Interviewer: The target is the DUF448 domain-containing protein from a Clostridiales bacterium.

Target sequence: MAKKIPMRMCVSCRERFAKKDLIRIVASADGTVQVDPTGRMPGRGAYVCHNPECMKKAVEHQQFDRGLHRKVDPDTIRPQLDQVKEDAPEK

Starting nanobody, numbered sequentially along the chain: QVQLQESGGGLVQAGGSLRLSCAASGSNFRKYAMGWYRQAPGKQRELVAVIDSVWTYYADSVKGRFTISRDNAKNTVYLQMDSLRPEDTAVYYCNAQLVVRRSLEYWGQGTQVTVSS

Predicted complex (target, then binder):
Amino acid sequence: MAKKIPMRMCVSCRERFAKKDLIRIVASADGTVQVDPTGRMPGRGAYVCHNPECMKKAVEHQQFDRGLHRKVDPDTIRPQLDQVKEDAPEK
Amino acid sequence: QVQLQESGGGLVQAGGSLRLSCAASGSNFRKYAMGWYRQAPGKQRELVAVIDSVWTYYADSVKGRFTISRDNAKNTVYLQMDSLRPEDTAVYYCNAQLVVRRSLEYWGQGTQVTVSS
Repeated sequence: MAKKIPMRMCVSCRERFAKKDLIRIVASADGTVQVDPTGRMPGRGAYVCHNPECMKKAVEHQQFDRGLHRKVDPDTIRPQLDQVKEDAPEK
Repeated sequence: QVQLQESGGGLVQAGGSLRLSCAASGSNFRKYAMGWYRQAPGKQRELVAVIDSVWTYYADSVKGRFTISRDNAKNTVYLQMDSLRPEDTAVYYCNAQLVVRRSLEYWGQGTQVTVSS
């Protein structure tokens, strides 16, 4: 049997990807919700793929709220996700 | 390829302050989330602080005492460490990690911080 690669589901399109290829949003114990570029921040995680439409839907349709079991302020998370889109490799 | 060079470590008395610097070369510095990690003898390396373009993160053990900042014009990230305690003694490592692909990351060689009681 091939070794199992950790997989997670995008909260928007619900397709499965390798965890390292997804954007992680973390809810910390103090209530802070933010993008986790390290994959190492403590807290509950929810994941979205790099498709810009998935990122947009996740904010607009409150898809992180369900995965994180708490309210996610769109004004807090949208700028962080917008920066991820600007930093993505082109071509 | 990104190269990272830490500086500013040393010996300091408890309650004192120290400022670490990490100079980055060979990359588009803006695209990386910059972080500080530390490793005390016999322990696993732990995340201390992270900064990207829009937000910061601090481990609970350092919140309120440490401040991470960056200067994109100088390709440098800083860790200001105030109210230092003996348990902060560790080798501190600078880390650069591409936000869109976490497998692309780089480490410095580390700088020793020793806090005497």

Designer: All the structures and binding effects here are computed predictions, not measurements.

Interviewer: The first variant makes W55→F and T56→P in the binder's CDR2. The starting design has no reliable pose, so neither old residue has contacts to describe. Do the swaps help, hurt or do nothing?

Designer: They are predicted to help, and this becomes the parent sequence. F55 rests against target Q80, while P56 grazes target Q34. A smaller ring may fit better, or proline may steady the loop, but their contributions can't be separated.

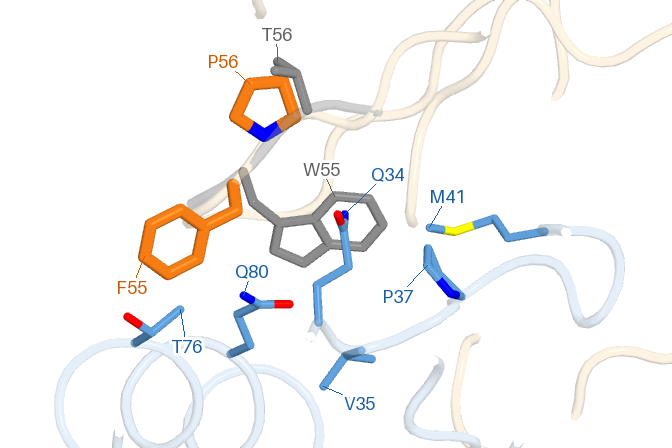
W55→F and T56→P near target Q34 and Q80, with old side chains gray, new ones orange and target residues blue. Each close-up shows one of several predicted models, with close polar atoms joined by dashes; the text follows the consensus of the predictions, so the two can differ.

Interviewer: In CDR3, binder V99 lies against target P37 and V84. Does V99→D improve complementarity?

Designer: No, predicted binding worsens sharply, and no dependable pose remains. Those neighbors are nonpolar, so aspartate probably gives up water around its charge without gaining a partner. V99 stays.

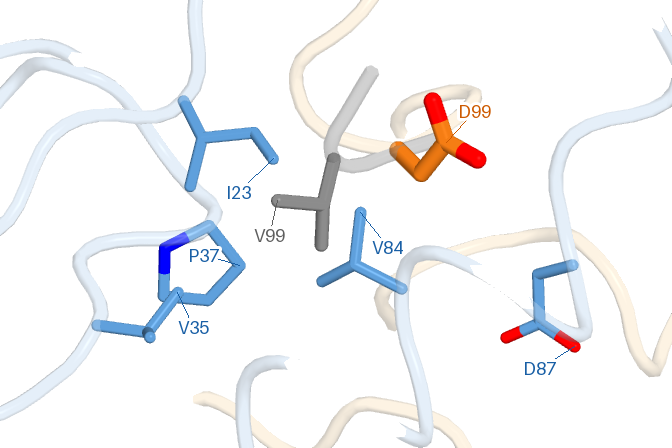
V99→D with target P37, V84 and D87.

Interviewer: Next come K31→Y in CDR1 and F55→W. Binder K31 hydrogen-bonds to the backbone of target D87 and touches A88, while F55 meets target Q80. Is this variant a stronger binder than the parent sequence?

Designer: No, it is predicted to be much weaker, with no settled pose, so neither swap is kept. Losing lysine beside an acidic residue could matter, as could restoring the bulky tryptophan.

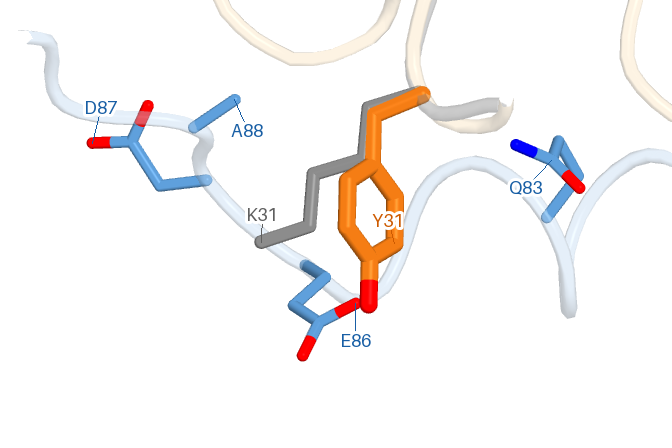
K31→Y laid onto the earlier pose, beside target D87 and A88.

Interviewer: Binder S53, in CDR2, touches target Q83 and hydrogen-bonds to it. Does S53→Y weaken or strengthen binding?

Designer: It strengthens predicted binding and joins the parent sequence. Y53 covers target Q83, V84 and D87 and hydrogen-bonds to D87, so its longer reach along this helix probably helps. Elsewhere, binder R101 gains a salt bridge with target D21, and binder R102 picks up the contact with target P37 that V99 loses.

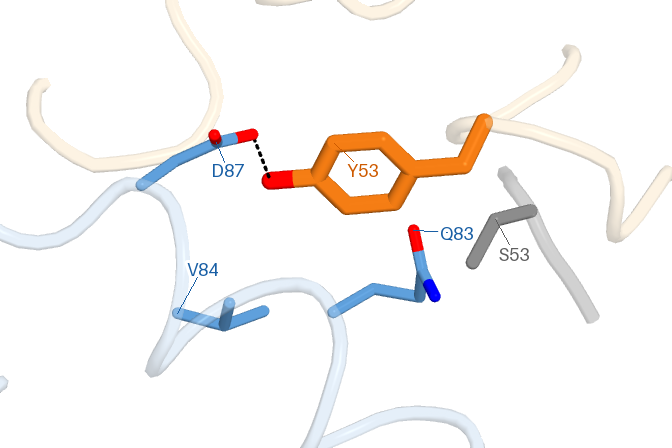
S53→Y with target Q83, V84 and D87.

Interviewer: Binder F55 now sits against target P79 and Q80, and S103 in CDR3 against target K20. Is F55→E with S103→R expected to enhance or reduce affinity?

Designer: It is expected to reduce it greatly. The pose becomes uncertain and the pair is dropped. Arginine may be repelled by the target's lysine, and glutamate removes an aromatic surface, but either could be responsible.

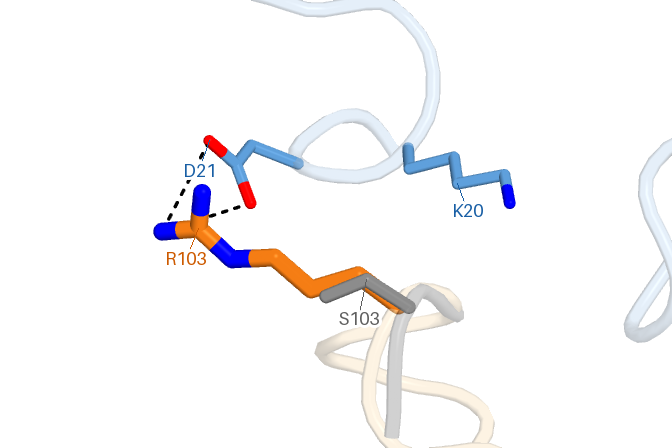
S103→R beside target K20 and D21.

Interviewer: Binder Y53 holds its contacts along target Q83, V84 and D87. Binder R102, in CDR3, hydrogen-bonds to the backbone of target K19, K20 and L22, and presses against K20, P37, T38 and G39. How do you rate Y53→A with R102→Y?

Designer: It hurts badly in the prediction, leaving no credible pose, so the parent sequence stands. Alanine loses the ring's reach, and tyrosine probably can't reproduce arginine's hydrogen bonds to several backbone oxygens at once.

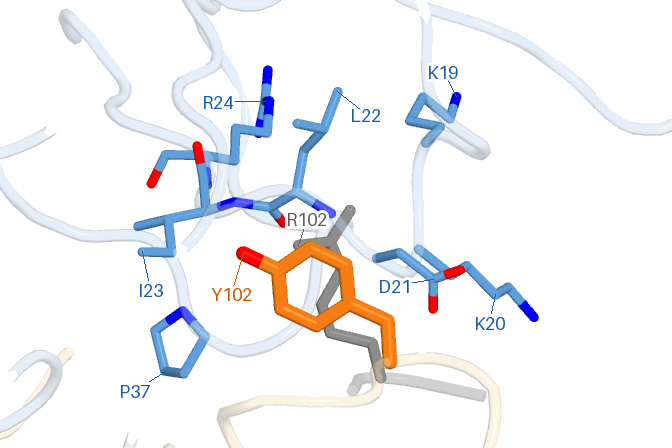
R102→Y laid onto the earlier pose, with target K19, K20, L22 and P37.

Interviewer: Binder P56 only brushes target Q34, and N95, at the base of CDR3, only brushes target R40. Do P56→N and N95→E improve the fit?

Designer: No, modelled binding is far worse, without a trustworthy pose, and both are discarded. Such light contacts don't explain that, especially as glutamate might have paired with R40. Loop shape may be involved.

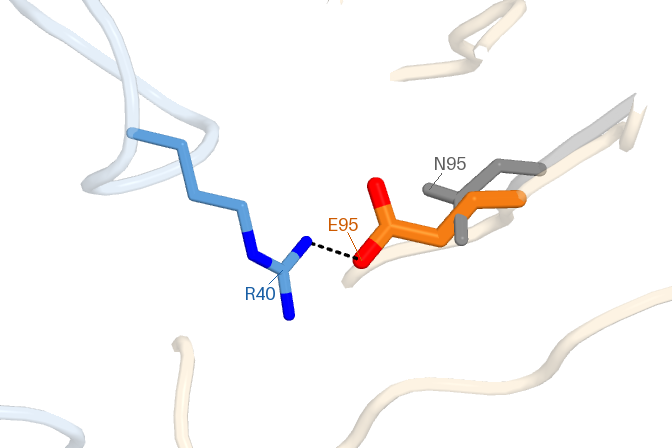
N95→E beside target R40.

Interviewer: Now P56→I comes with Y57→F in CDR2. The proline skims target Q34, and the tyrosine lies against target M41. Is this a stronger binder?

Designer: No, it is predicted to be far weaker, with no firm placement, and is set aside. Both variants that remove P56 fare badly, which hints that its rigid backbone matters. Each carries a second swap, though, and here Y57's hydroxyl goes too.

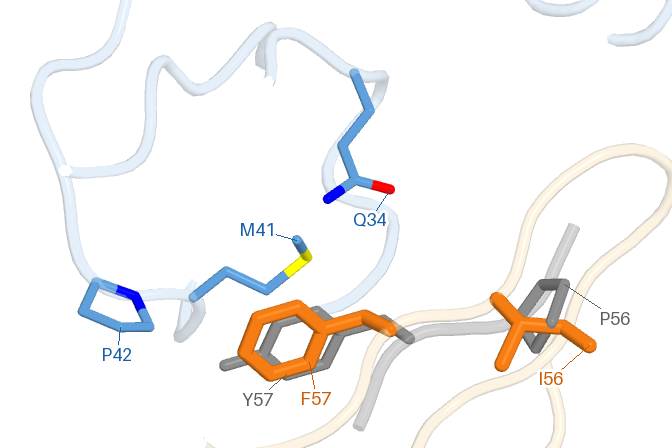
P56→I and Y57→F with target Q34, M41 and P42.

Interviewer: Binder F55 still meets target P79 and Q80, and R102 still bonds to the target backbone at K19, K20 and L22. Do F55→Q and R102→W weaken or strengthen binding?

Designer: They weaken predicted binding severely, no convincing pose emerges, and neither carries forward. Tryptophan is rigid and has just one side-chain hydrogen-bond donor, so it may be a poor substitute for arginine. The glutamine's share is unknown.

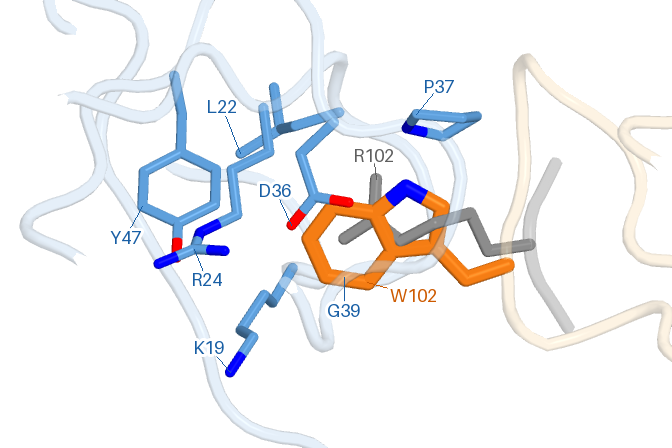
R102→W with target K19, L22, P37 and G39.

Interviewer: Binder D52, in CDR2, rests against target P37. Should D52→Y enhance or reduce affinity?

Designer: It is expected to enhance it greatly, and this is the new parent sequence. Y52 keeps the P37 contact, extends to target Q83 and V84, and hydrogen-bonds to target D87. An aromatic ring likely suits this partly nonpolar patch better than a charge does. Binder V99 regains target P37 and V100 reaches target A88, while S103 eases away from target K20.

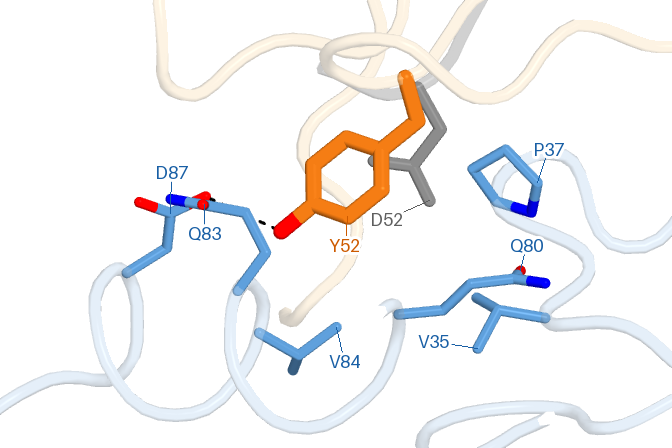
D52→Y with target P37, Q83, V84 and D87.

Interviewer: That leaves binder S103 just grazing target K20. Is S103→G helpful, harmful or neutral?

Designer: It is predicted to hurt, so serine stays. G103 makes no lasting contact. Binder V100 gains contacts with target H50 and D87, but V50 and Y52 both lose target P37. Glycine may loosen CDR3 enough to shift the whole fit.

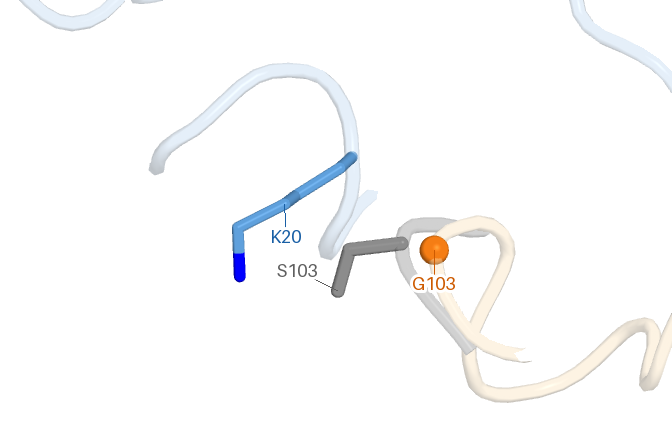
S103→G beside target K20.

Interviewer: On this parent sequence, take F55→Q with R102→D. Binder F55 contacts target P79 and Q80, and R102 bonds to the backbone of target K19, K20 and L22 while touching T38 and G39. Does complementarity improve?

Designer: No, computed binding worsens greatly, and the variant is dropped. Q55 moves to target Q34. D102 forms a salt bridge with target K20 and a backbone hydrogen bond to D21, but also sits close to D21's negative charge. Despite some new CDR2 contacts, binder V50 and Y52 lose target P37, and Q97 loses T38. One salt bridge apparently can't offset that rearrangement.

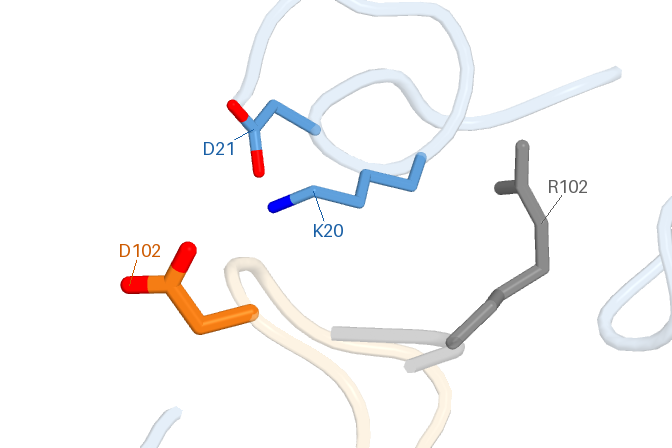
R102→D with target K20 and D21, the old binder laid onto the new pose.

Interviewer: Binder Y53 now touches only target Q83, and F55 remains on P79 and Q80. Does Y53→G with F55→D make a stronger binder?

Designer: No, it is predicted to be about equivalent, and the parent sequence is unchanged. G53 has no steady contact, while D55 still touches target Q80. With Y52 covering the helix, these two rings seem dispensable. That also casts suspicion on the partner swaps in the earlier losses involving these positions.

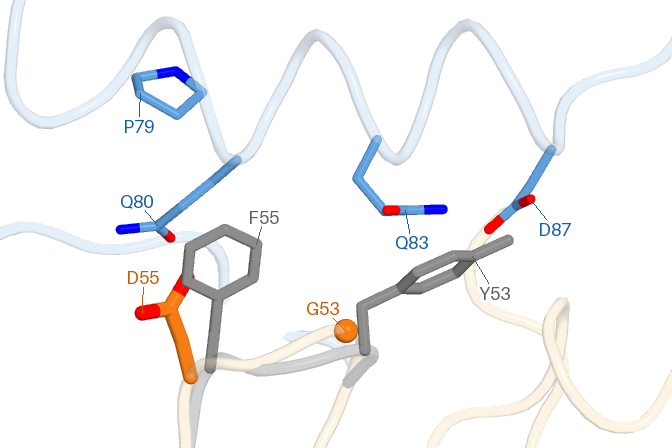
Y53→G and F55→D with target P79, Q80 and Q83.

Interviewer: Next are Y53→S and, in CDR3, R101→Y. Binder Y53 leans on target Q83, and R101 now scarcely reaches target K20 and D21. Is binding weakened or strengthened?

Designer: Strengthened, in the prediction, and both swaps are carried forward. S53 recovers its hydrogen bond to target Q83, and Y101 settles against target D21. Serine may suffice now that Y52 reaches D87, but the gain could come from either swap.

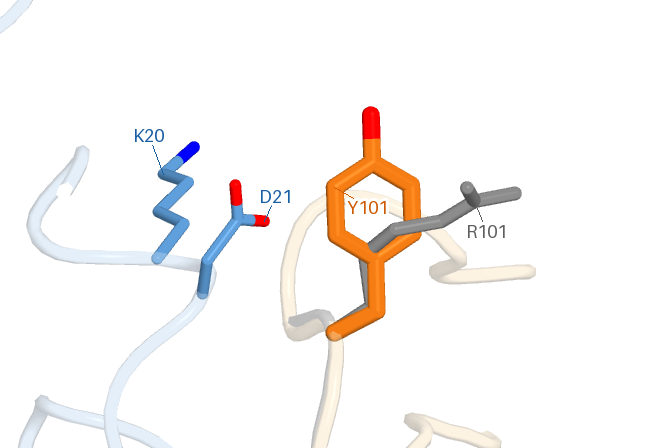
R101→Y beside target K20 and D21.

Interviewer: Binder Q97, in CDR3, touches target T38 and hydrogen-bonds to its backbone. Is Q97→F expected to raise or lower affinity?

Designer: It is expected to lower it substantially, so glutamine stays. F97 contacts target P37 and T38, but its ring can't make that hydrogen bond. Binder Y37 loses its packing on target R40, Y101 loses D21, and R102 loses its bond to K19. New links from binder P56 to target Q34 and binder K63 to target D30 suggest a shifted pose, and they don't compensate.

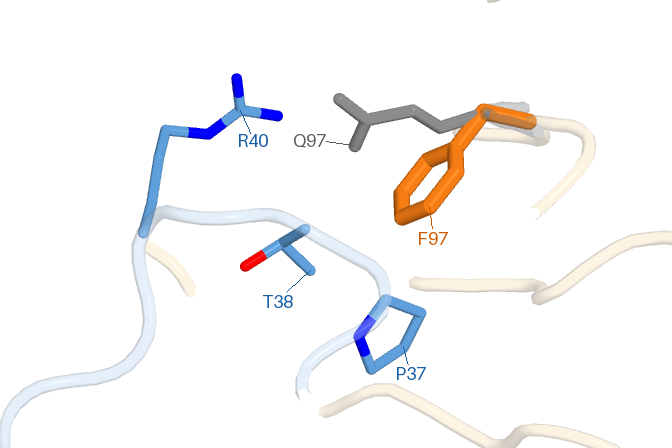
Q97→F with target P37, T38 and R40.

Interviewer: In CDR3, binder L98 hardly touches target P37, and Y101 rests on target D21. How do you rate L98→I with Y101→K?

Designer: Neutral by prediction, so the parent sequence is retained. I98 has no stable contact, and K101 forms a salt bridge with target D21. Binder L47 gains target T38, while V100 loses target A88. These changes may roughly cancel, and position 101 seems to accept either packing or charge pairing.

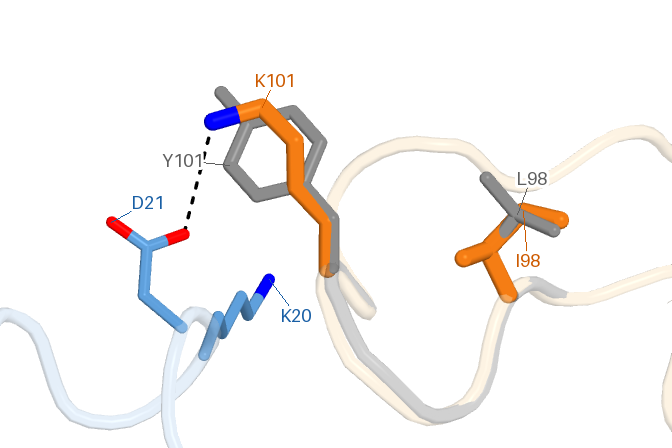
L98→I and Y101→K with target K20 and D21.

Interviewer: Which design is best overall?

Designer: The one carrying D52→Y, W55→F, T56→P and R101→Y, with position 53 back at serine. It has a confidently modelled interface and is predicted to bind far better than the start.

Final sequence: QVQLQESGGGLVQAGGSLRLSCAASGSNFRKYAMGWYRQAPGKQRELVAVIYSVFPYYADSVKGRFTISRDNAKNTVYLQMDSLRPEDTAVYYCNAQLVVYRSLEYWGQGTQVTVSS

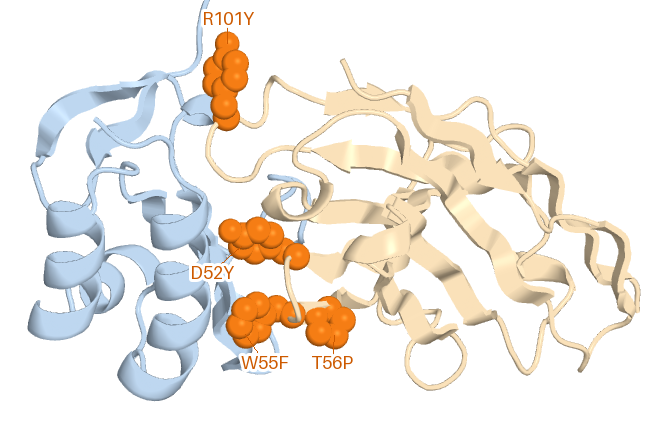
The final complex, with the target pale blue, the binder pale orange and side chains that differ from the start as orange spheres.

Interviewer: What does this target want from a binder?

Designer: The predictions favor uncharged packing around target P37, supplied by binder A33, V50, V99 and especially Y52, which also spans target Q83 and V84 and bonds to D87. They favor polar side chains where the target offers backbone, with binder Q97 at target T38 and R102 at target K19 and L22, although R102 is never swapped alone. Binder Y37 and E105 engage target R40, and Y57 covers M41. Proline at binder 56 looks worth keeping, while 53, 55 and 101 appear more tolerant. The predictions disfavor acids at binder 52 or 99, a bulky nonpolar ring at 97 and glycine at 103.